# Antibody replacements against a Bradyrhizobium ferredoxin

The target is ferredoxin from an unclassified Bradyrhizobium: MTKIIYVDPRNATQTVDLADGTSLMQGALASGVDGIVAECGGNAMCATCHVYIEPERMADLPLMSEEESALLEGVAASRKSNSRLSCQVKVHVGLEGMTIYVAPAQ

The starting antibody Fv, numbered sequentially along each chain, is: VH: EVQLVESGGGLVQPGGSLRLSCAASGFTFSDNYMTWVRQAPGKGLEWVSVINTRGKINYADSVKGRFTISRHNSKNTLFLQMNSLRAEDTAVYYCARHGYFHPLDVWGQGTTVTVSS VL: DIQMTQSPSSLSASVGDRVTITCRASQSVYDNLNWYQQKPGKAPKLLIFAADMLQTGAPSRFSGSGSGTDFTLTISSLQPEDFATYYCQQFDYRLGVTFGQGTKLEIK

Folding the sequences together gives this model.
């Protein structure tokens, strides 16, 4: 189990323990985190799971695919240097204690 | 209501020590980075130290080796141990929370430290 | 260390004026720049984060822009309560936190 901290734009925090291999999007949905829509059900890439990653932890994530980057151009909130699609990030022990900011719009 | 309340300031001689405390309420303290910022009389804001949610710490060069930041998550308290104090450490010390996207979105009202012989 | 330089250091303006304050970083901070307002004897208050995102509760007359090294805080129509000192601040957890030296905004 790996601890992830979700923070919404109103500063409500929710700390959850997620099994390895769970996506950040799946963890948010299972835990009732507001602001993740996930219209594609979590198994296909879509632009409705936009999050901002704790900036100093960006290097801990796998490189973004061209497909993810293309979808990020269409997200409802502003794309920032720390934007990711939460369905593309799977939890493992190396992400312990990571903070995930839920985008203000999807 | 989200609040931060600093305490422990006072008058101390050069070379002395003080321990500042910051009591937090109204939010999940353990889920937030916490920072100390100081402001000398008539001067601008100067960052002192940050502690993240995993206990990782960074210090301003001006205090490194003399100051120690720590947190007690079960008591919702942030600390700053200040050793080998100098006159230039005289300031109001603010406790601040890093909120959504890392800005300092909540500040205490400060506690005053005066280092004078 | 990253240096943050604000311009001007002080200015005088009248109620209703449009005011622009700039902040320059000595190296790229991307979009990790915040703006704070401080009145005498009070703690600072967050206005803008991530260069251009308005903090909840901050008046809509405040806006931010810029990325990389050059950033701007704009007040579209000054109100009496806006006379204060303004600070920019970068946050790079690994390199430290740096404030600009401040810009004092006074009544003309």
């Amino acid at each position: 189990m790996t601890k992830i901290i979700y923070v919404d734009p109103r500063n409500a925090t929710q700390t959850v323990d997620l099994a390895d291999g769970t996506s950040l999007m799946q963890g948010a949905l299972a835990s009732g985190v507001d602001g993740i829509v996930a219209e594609c059900g979590g198994n296909a890439m879509c632009a409705t799971c936009h999050v901002y990653i704790e900036p100093e932890r960006m290097a801990d994530l796998p490189l973004m695919s061209e497909e993810e980057s293309a979808l990020l151009e269409g997200v409802a909130a502003s794309r920032k240097s720390n934007s990711r699609l939460s369905c593309q990030v799977k939890v493992h022990v190396g992400l312990e204690g990571m903070t995930i900011y839920v985008a203000p719009a999807q | 209501e989200v609040q931060l309340v600093e305490s422990g300031g006072g008058l101390v001689q050069p070379g002395g020590s003080l321990r500042l405390s910051c009591a937090a309420s109204g939010f999940t303290f353990s889920d937030n980075y916490m920072t100390w910022v100081r402001q000398a009389p008539g001067k601008g804001l100067e960052w002192v130290s940050v502690i993240n949610t995993r206990g990782k710490i960074n210090y301003a060069d001006s205090v490194k080796g003399r100051f120690t930041i720590s947190r007690h998550n079960s008591k919702n308290t942030l600390f700053l141990q200040m050793n080998s104090l100098r006159a230039e450490d005289t300031a109001v010390y603010y406790c601040a929370r890093h909120g959504y996207f890392h800005p300092l979105d909540v500040w205490g009202q400060g506690t005053t430290v005066t280092v004078s012989s | 260390d990253i240096q943050m330089t604000q311009s001007p250091s002080s200015l005088s303006a009248s109620v209703g004026d449009r005011v622009t304050i700039t902040c320059r970083a000595s190296q790229s901070v991307y979009d990790n720049l915040n703006w704070y307002q401080q009145k005498p004897g009070k703690a600072p208050k967050l206005l803008i984060f991530a260069a251009d995102m308005l903090q909840t509760g901050a008046p809509s007359r405040f806006s931010g822009s810029g990325s990389g090294t050059d950033f701007t805080l704009t007040i579209s129509s000054l109100q009496p309560e806006d006379f204060a000192t303004y600070y920019c601040q970068q946050f790079d957890y690994r390199l430290g936190v740096t404030f600009g030296q401040g810009t004092k905004l006074e009544i003309k």

All structures and effects on binding are computed estimates, untested by experiment.

## Step 1: heavy Gly99Asn

How does heavy Gly99Asn fare against the target, compared with the starting design?

Result: It fares far worse in prediction. Heavy Gly99, in CDR-H3, only grazes target Asn11 and Tyr101, and the variant cannot be placed reliably. The loop may need glycine's small size or backbone freedom. The starting design remains the current lead.

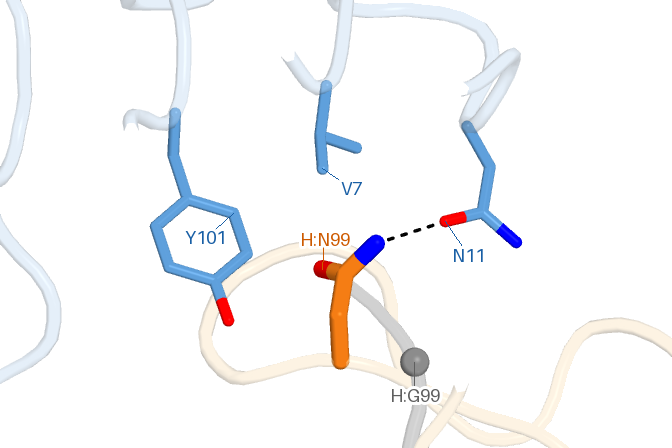
Heavy Gly99Asn, with the old residue gray, the new one orange, and target Val7, Asn11 and Tyr101 blue. The close-ups each come from a single predicted structure, whose polar contacts are dashed; some don't hold up in repeat predictions, and the text doesn't count them.

## Step 2: heavy His102Val + light Tyr93Gly

Is binding enhanced by heavy His102Val + light Tyr93Gly?

Result: No, predicted binding is greatly diminished. Heavy His102 hydrogen-bonds to and rests against target Tyr101, while light Tyr93 lies against target Glu56. The variant has no dependable binding geometry. Smaller residues may leave gaps, but neither replacement can be blamed alone. Both are dropped.

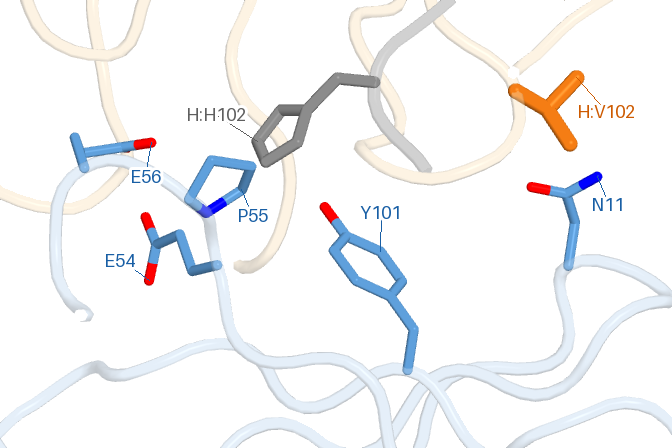
Heavy His102Val, overlaid on the earlier pose, with target Asn11, Glu54, Pro55, Glu56 and Tyr101.

## Step 3: heavy Tyr100Asn + light Arg94Lys

Does heavy Tyr100Asn + light Arg94Lys impair binding?

Result: Yes, modelled binding is severely impaired. Heavy Tyr100 covers target Val7, Asp8, Pro9 and Tyr101 and hydrogen-bonds to the target Val102 backbone. Light Arg94 has no consistent target contact. Losing the ring is the likelier cause, though the replacements are not separated and the variant's placement is uncertain. Neither is kept.

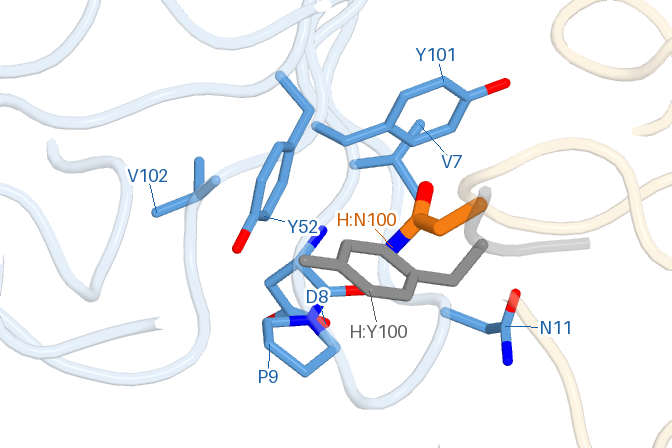
Heavy Tyr100Asn, overlaid on the earlier pose, with target residues including Val7, Asp8, Pro9, Tyr101 and Val102.

## Step 4: light Asn32Asp

Tighter or looser binding after light Asn32Asp?

Result: Looser, by prediction. Light Asn32, in CDR-L1, makes no lasting target contact, and the variant gives no trustworthy pose, so contacts do not explain the loss. The current lead stands.

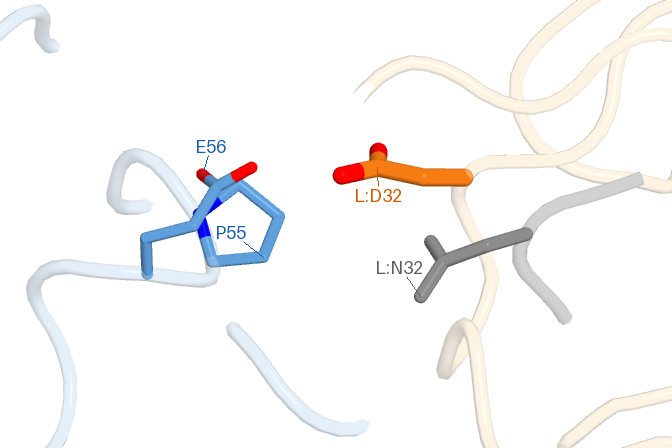
Light Asn32Asp with target Pro55 and Glu56.

## Step 5: heavy Thr53Ile

How does heavy Thr53Ile fare compared with the current lead?

Result: About equally, as computed. Either side chain at this CDR-H2 position rests against target Ile5, so extra hydrophobic bulk apparently adds little. Heavy Arg54 also loses contact with target Arg57. Threonine stays.

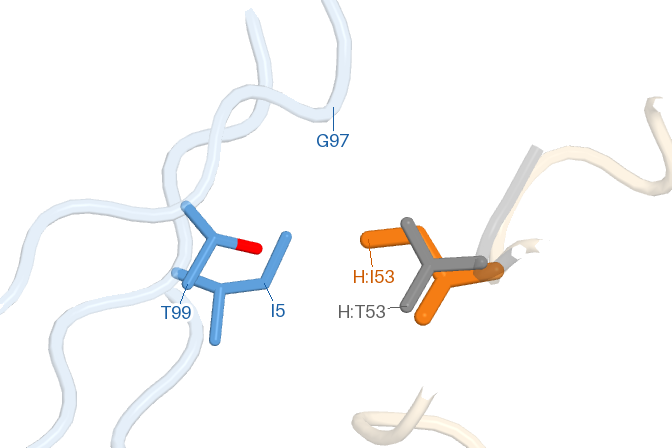
Heavy Thr53Ile with target Ile5, Gly97 and Thr99.

## Step 6: heavy Pro103Gly + light Val29Ile

Is binding enhanced by heavy Pro103Gly + light Val29Ile?

Result: Yes, predicted binding is enhanced. Neither position consistently touches the target, before or after. Elsewhere, heavy Phe101 gains contact with target Tyr101, and heavy His102 gains a hydrogen bond to target Glu56. Heavy Tyr33 loses its packing against target Glu54, while heavy Arg54 loses its salt bridge to that residue and its contact with target Arg57.

Exchanging rigid proline for glycine may let CDR-H3 settle differently, but the credit cannot be divided. The pair enters the current lead.

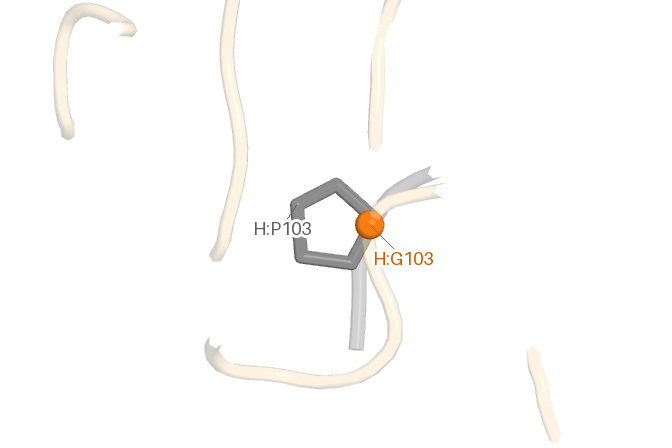
Heavy Pro103Gly, with no target residue near enough to draw.

## Step 7: heavy Arg97Lys

Does heavy Arg97Lys impair binding?

Result: Yes, expected binding is badly impaired. Heavy Arg97, at the base of CDR-H3, lies against target Asn11, and the lysine variant cannot be positioned with confidence. Since the charge is preserved, arginine's reach or flat guanidinium group probably matters. Arginine stays.

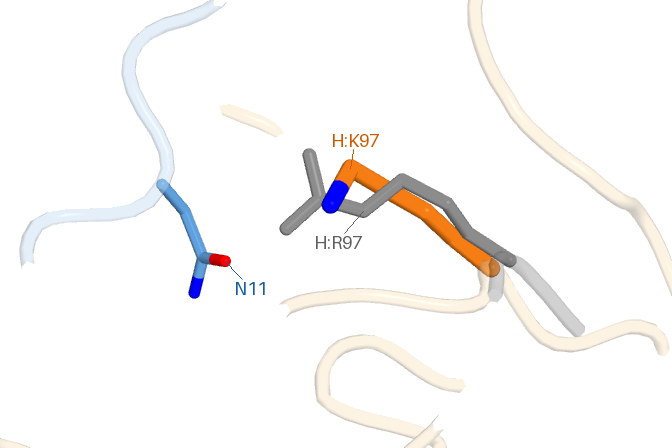
Heavy Arg97Lys with target Asn11.

## Step 8: heavy Gly99Asn + light Asn32Asp

Tighter or looser binding after heavy Gly99Asn + light Asn32Asp?

Result: Looser, as modelled. Heavy Asn99 hydrogen-bonds to target Asn11 and presses against target Tyr101, both of which glycine only brushes. Light Asn32 touches target Pro55 in the current lead, and aspartate loses that contact.

The pose shifts. Heavy Arg54 regains its salt bridge to target Glu54, but heavy Tyr100 gives up target Asp8, Pro9 and the Val102 backbone bond while meeting target Pro55. Those losses may outweigh the gains. The pair is dropped.

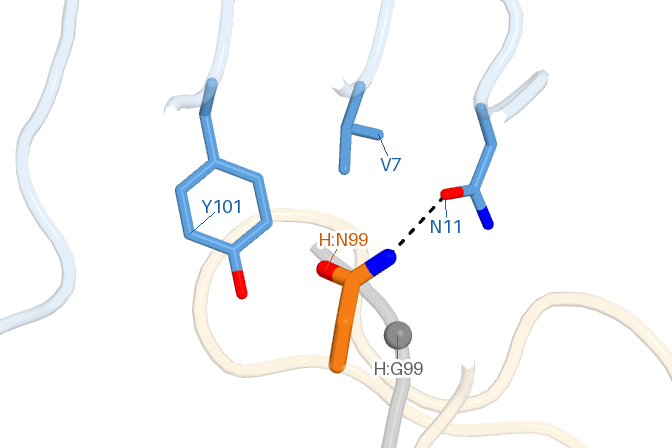
Heavy Gly99Asn with target Val7, Asn11 and Tyr101.

## Step 9: heavy Gly99Asn

How does heavy Gly99Asn alone fare compared with the current lead?

Result: It is predicted to fare worse. Asparagine again engages target Asn11 and Tyr101, and heavy Tyr100 suffers the same losses, so this replacement is enough to cause them. A new hydrogen bond apparently does not repay disturbing a well-seated neighbour. Glycine stays.

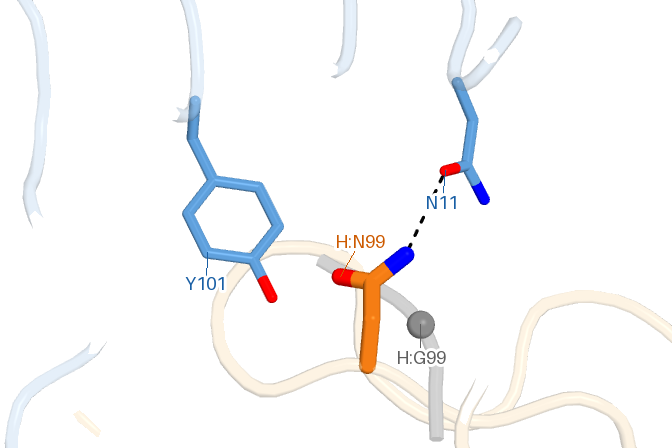
Heavy Gly99Asn with target Asn11 and Tyr101.

## Step 10: light Asn32Asp

Is the current lead's binding enhanced by light Asn32Asp alone?

Result: No, computed binding is essentially unaltered. Contact with target Pro55 fades to a light touch at little apparent cost, which points to heavy Gly99Asn as the main liability in step 8. The contrast with step 4 suggests that a replacement's effect depends on the surrounding sequence. It is not kept.

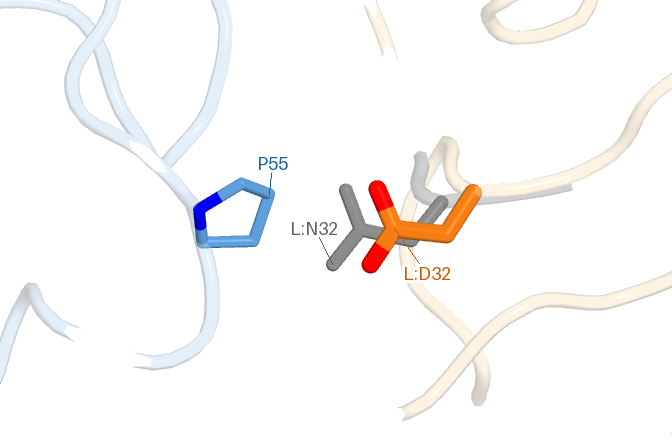
Light Asn32Asp with target Pro55.

## Step 11: heavy His102Leu

Does heavy His102Leu impair binding?

Result: No, it greatly improves predicted binding. In the current lead, this CDR-H3 histidine touches and hydrogen-bonds to target Glu56. Leucine instead nestles against target Pro55 and Tyr101, whose rings plausibly suit a nonpolar partner. Nearby, heavy Asn52 gains a hydrogen bond to target Glu56, and target Glu54 regains its packing with heavy Tyr33 and its salt bridge with heavy Arg54.

Hydrophobicity alone may not suffice: valine belongs to the losing variant in step 2, although that one also lacks light Tyr93 and the step 6 pair. Leucine joins the current lead.

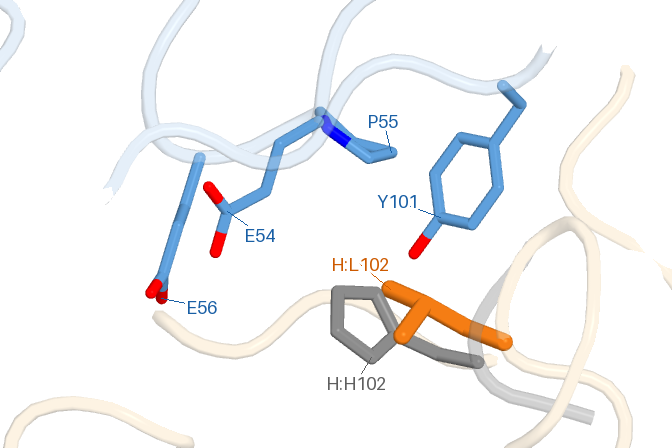
Heavy His102Leu with target Glu54, Pro55, Glu56 and Tyr101.

## Step 12: heavy Asp31Ser + heavy Asn52Lys

Tighter or looser binding after heavy Asp31Ser + heavy Asn52Lys?

Result: Looser binding is expected. Heavy Asp31, in CDR-H1, contacts target Ile5 and Thr13 and hydrogen-bonds to target Thr13 and Thr15. Serine retains only the Thr13 packing. Heavy Lys52 turns a hydrogen bond with target Glu56 into a salt bridge, but heavy Arg54 loses its bridges to target Glu54 and Glu56, and heavy Thr53 leaves target Ile5. Lysine may compete with arginine, though either replacement could be responsible. Both are dropped.

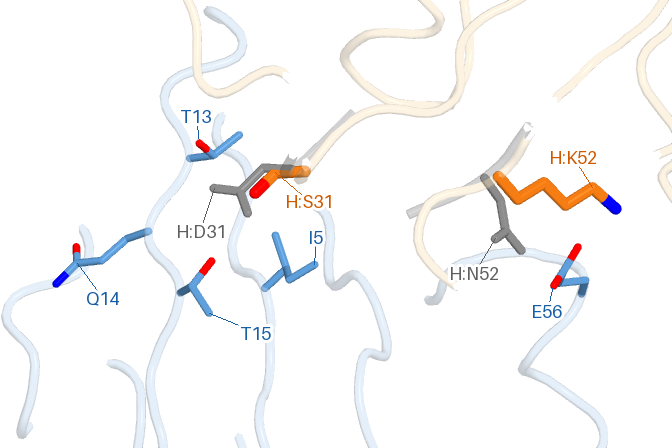
Heavy Asp31Ser + heavy Asn52Lys with target Ile5, Thr13, Gln14, Thr15 and Glu56.

## Step 13: light Tyr93Phe

How does light Tyr93Phe fare compared with the current lead?

Result: It fares better in prediction. Either ring at this CDR-L3 position lies against target Glu56, so the hydroxyl seems dispensable. Heavy Arg54 loses a hydrogen bond to the target Gly97 backbone, and the contacts leave the gain unexplained. Phenylalanine is carried forward.

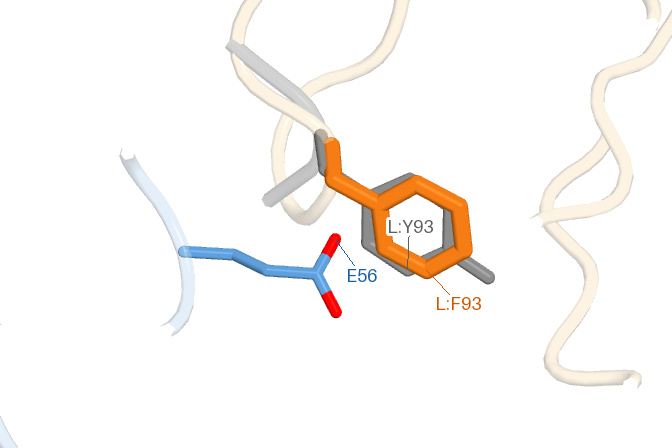
Light Tyr93Phe with target Glu56.

## Step 14: heavy Asp105Tyr

Is binding enhanced by heavy Asp105Tyr?

Result: No, modelled binding is diminished. This CDR-H3 aspartate only skims target Asn11, whereas tyrosine sits against it. However, heavy Arg97 loses its own contact there, perhaps crowded out by the ring. Hydrogen bonds from heavy Asp31 to target Thr13 and from light Asp31 to target Ser81 also disappear. Aspartate stays.

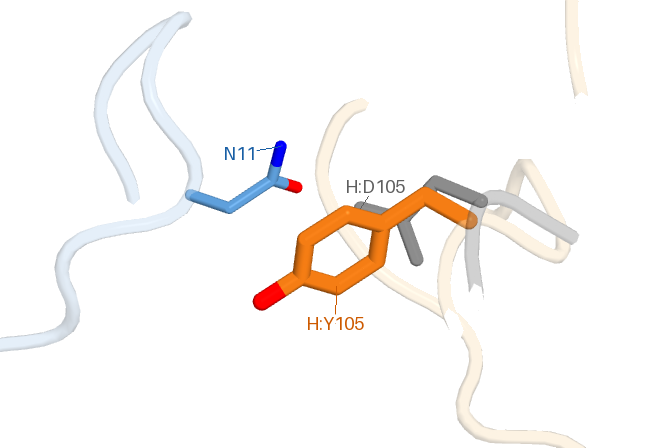
Heavy Asp105Tyr with target Asn11.

## Step 15: heavy Asn32Tyr

Does heavy Asn32Tyr impair binding?

Result: Yes, predicted binding is impaired. Heavy Asn32, in CDR-H1, hydrogen-bonds to target Asn11. Tyrosine bonds to that residue's backbone and touches target Thr13, but adjacent heavy Tyr33 loses its hydrogen bond to target Glu56. The added bulk may unsettle the loop. The current lead stands.

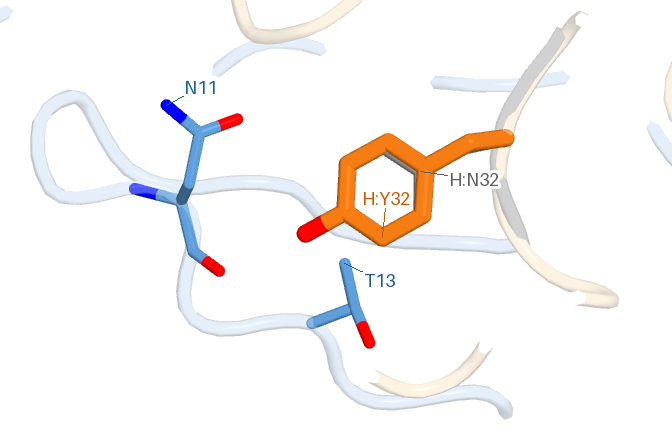
Heavy Asn32Tyr with target Asn11 and Thr13.

## What this target wants from a binder

The best design carries heavy His102Leu + heavy Pro103Gly + light Val29Ile + light Tyr93Phe. It is predicted to bind far better than the start, with a confidently modelled interface.

Its sequence is: VH: EVQLVESGGGLVQPGGSLRLSCAASGFTFSDNYMTWVRQAPGKGLEWVSVINTRGKINYADSVKGRFTISRHNSKNTLFLQMNSLRAEDTAVYYCARHGYFLGLDVWGQGTTVTVSS VL: DIQMTQSPSSLSASVGDRVTITCRASQSIYDNLNWYQQKPGKAPKLLIFAADMLQTGAPSRFSGSGSGTDFTLTISSLQPEDFATYYCQQFDFRLGVTFGQGTKLEIK

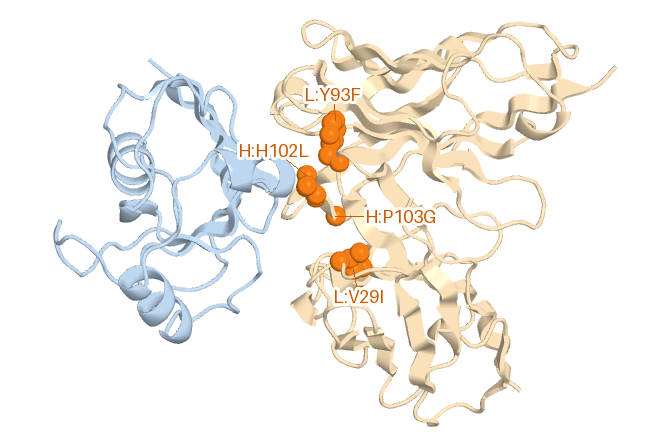
The final complex, with the target pale blue, the binder pale orange and side chains that differ from the start as orange spheres.

The predictions favor aromatic and nonpolar side chains in CDR-H3: heavy Tyr100 across target Val7 to Pro9, heavy Phe101 against target Tyr52, Lys80 and Asn82, and heavy Leu102 against target Pro55 and Tyr101. In support, they favor heavy Arg97, heavy Gly99 and, as a pair, heavy Gly103 with light Ile29.

Around this centre, the favored design is largely polar. Heavy Tyr33, Asn52 and Arg54 serve the acidic patch of target Glu54 and Glu56, with the ring of light Phe93 alongside. Compact heavy Asp31 and Asn32 hydrogen-bond along target Asn11, Thr13 and Thr15. Light Asp31, Ala50, Asp52 and Met53 surround target Lys80, though no step varies them.

The predictions disfavor extra bulk near target Asn11, lysine in place of heavy Arg97, and replacements that gain a contact of their own while dislodging a well-placed neighbour.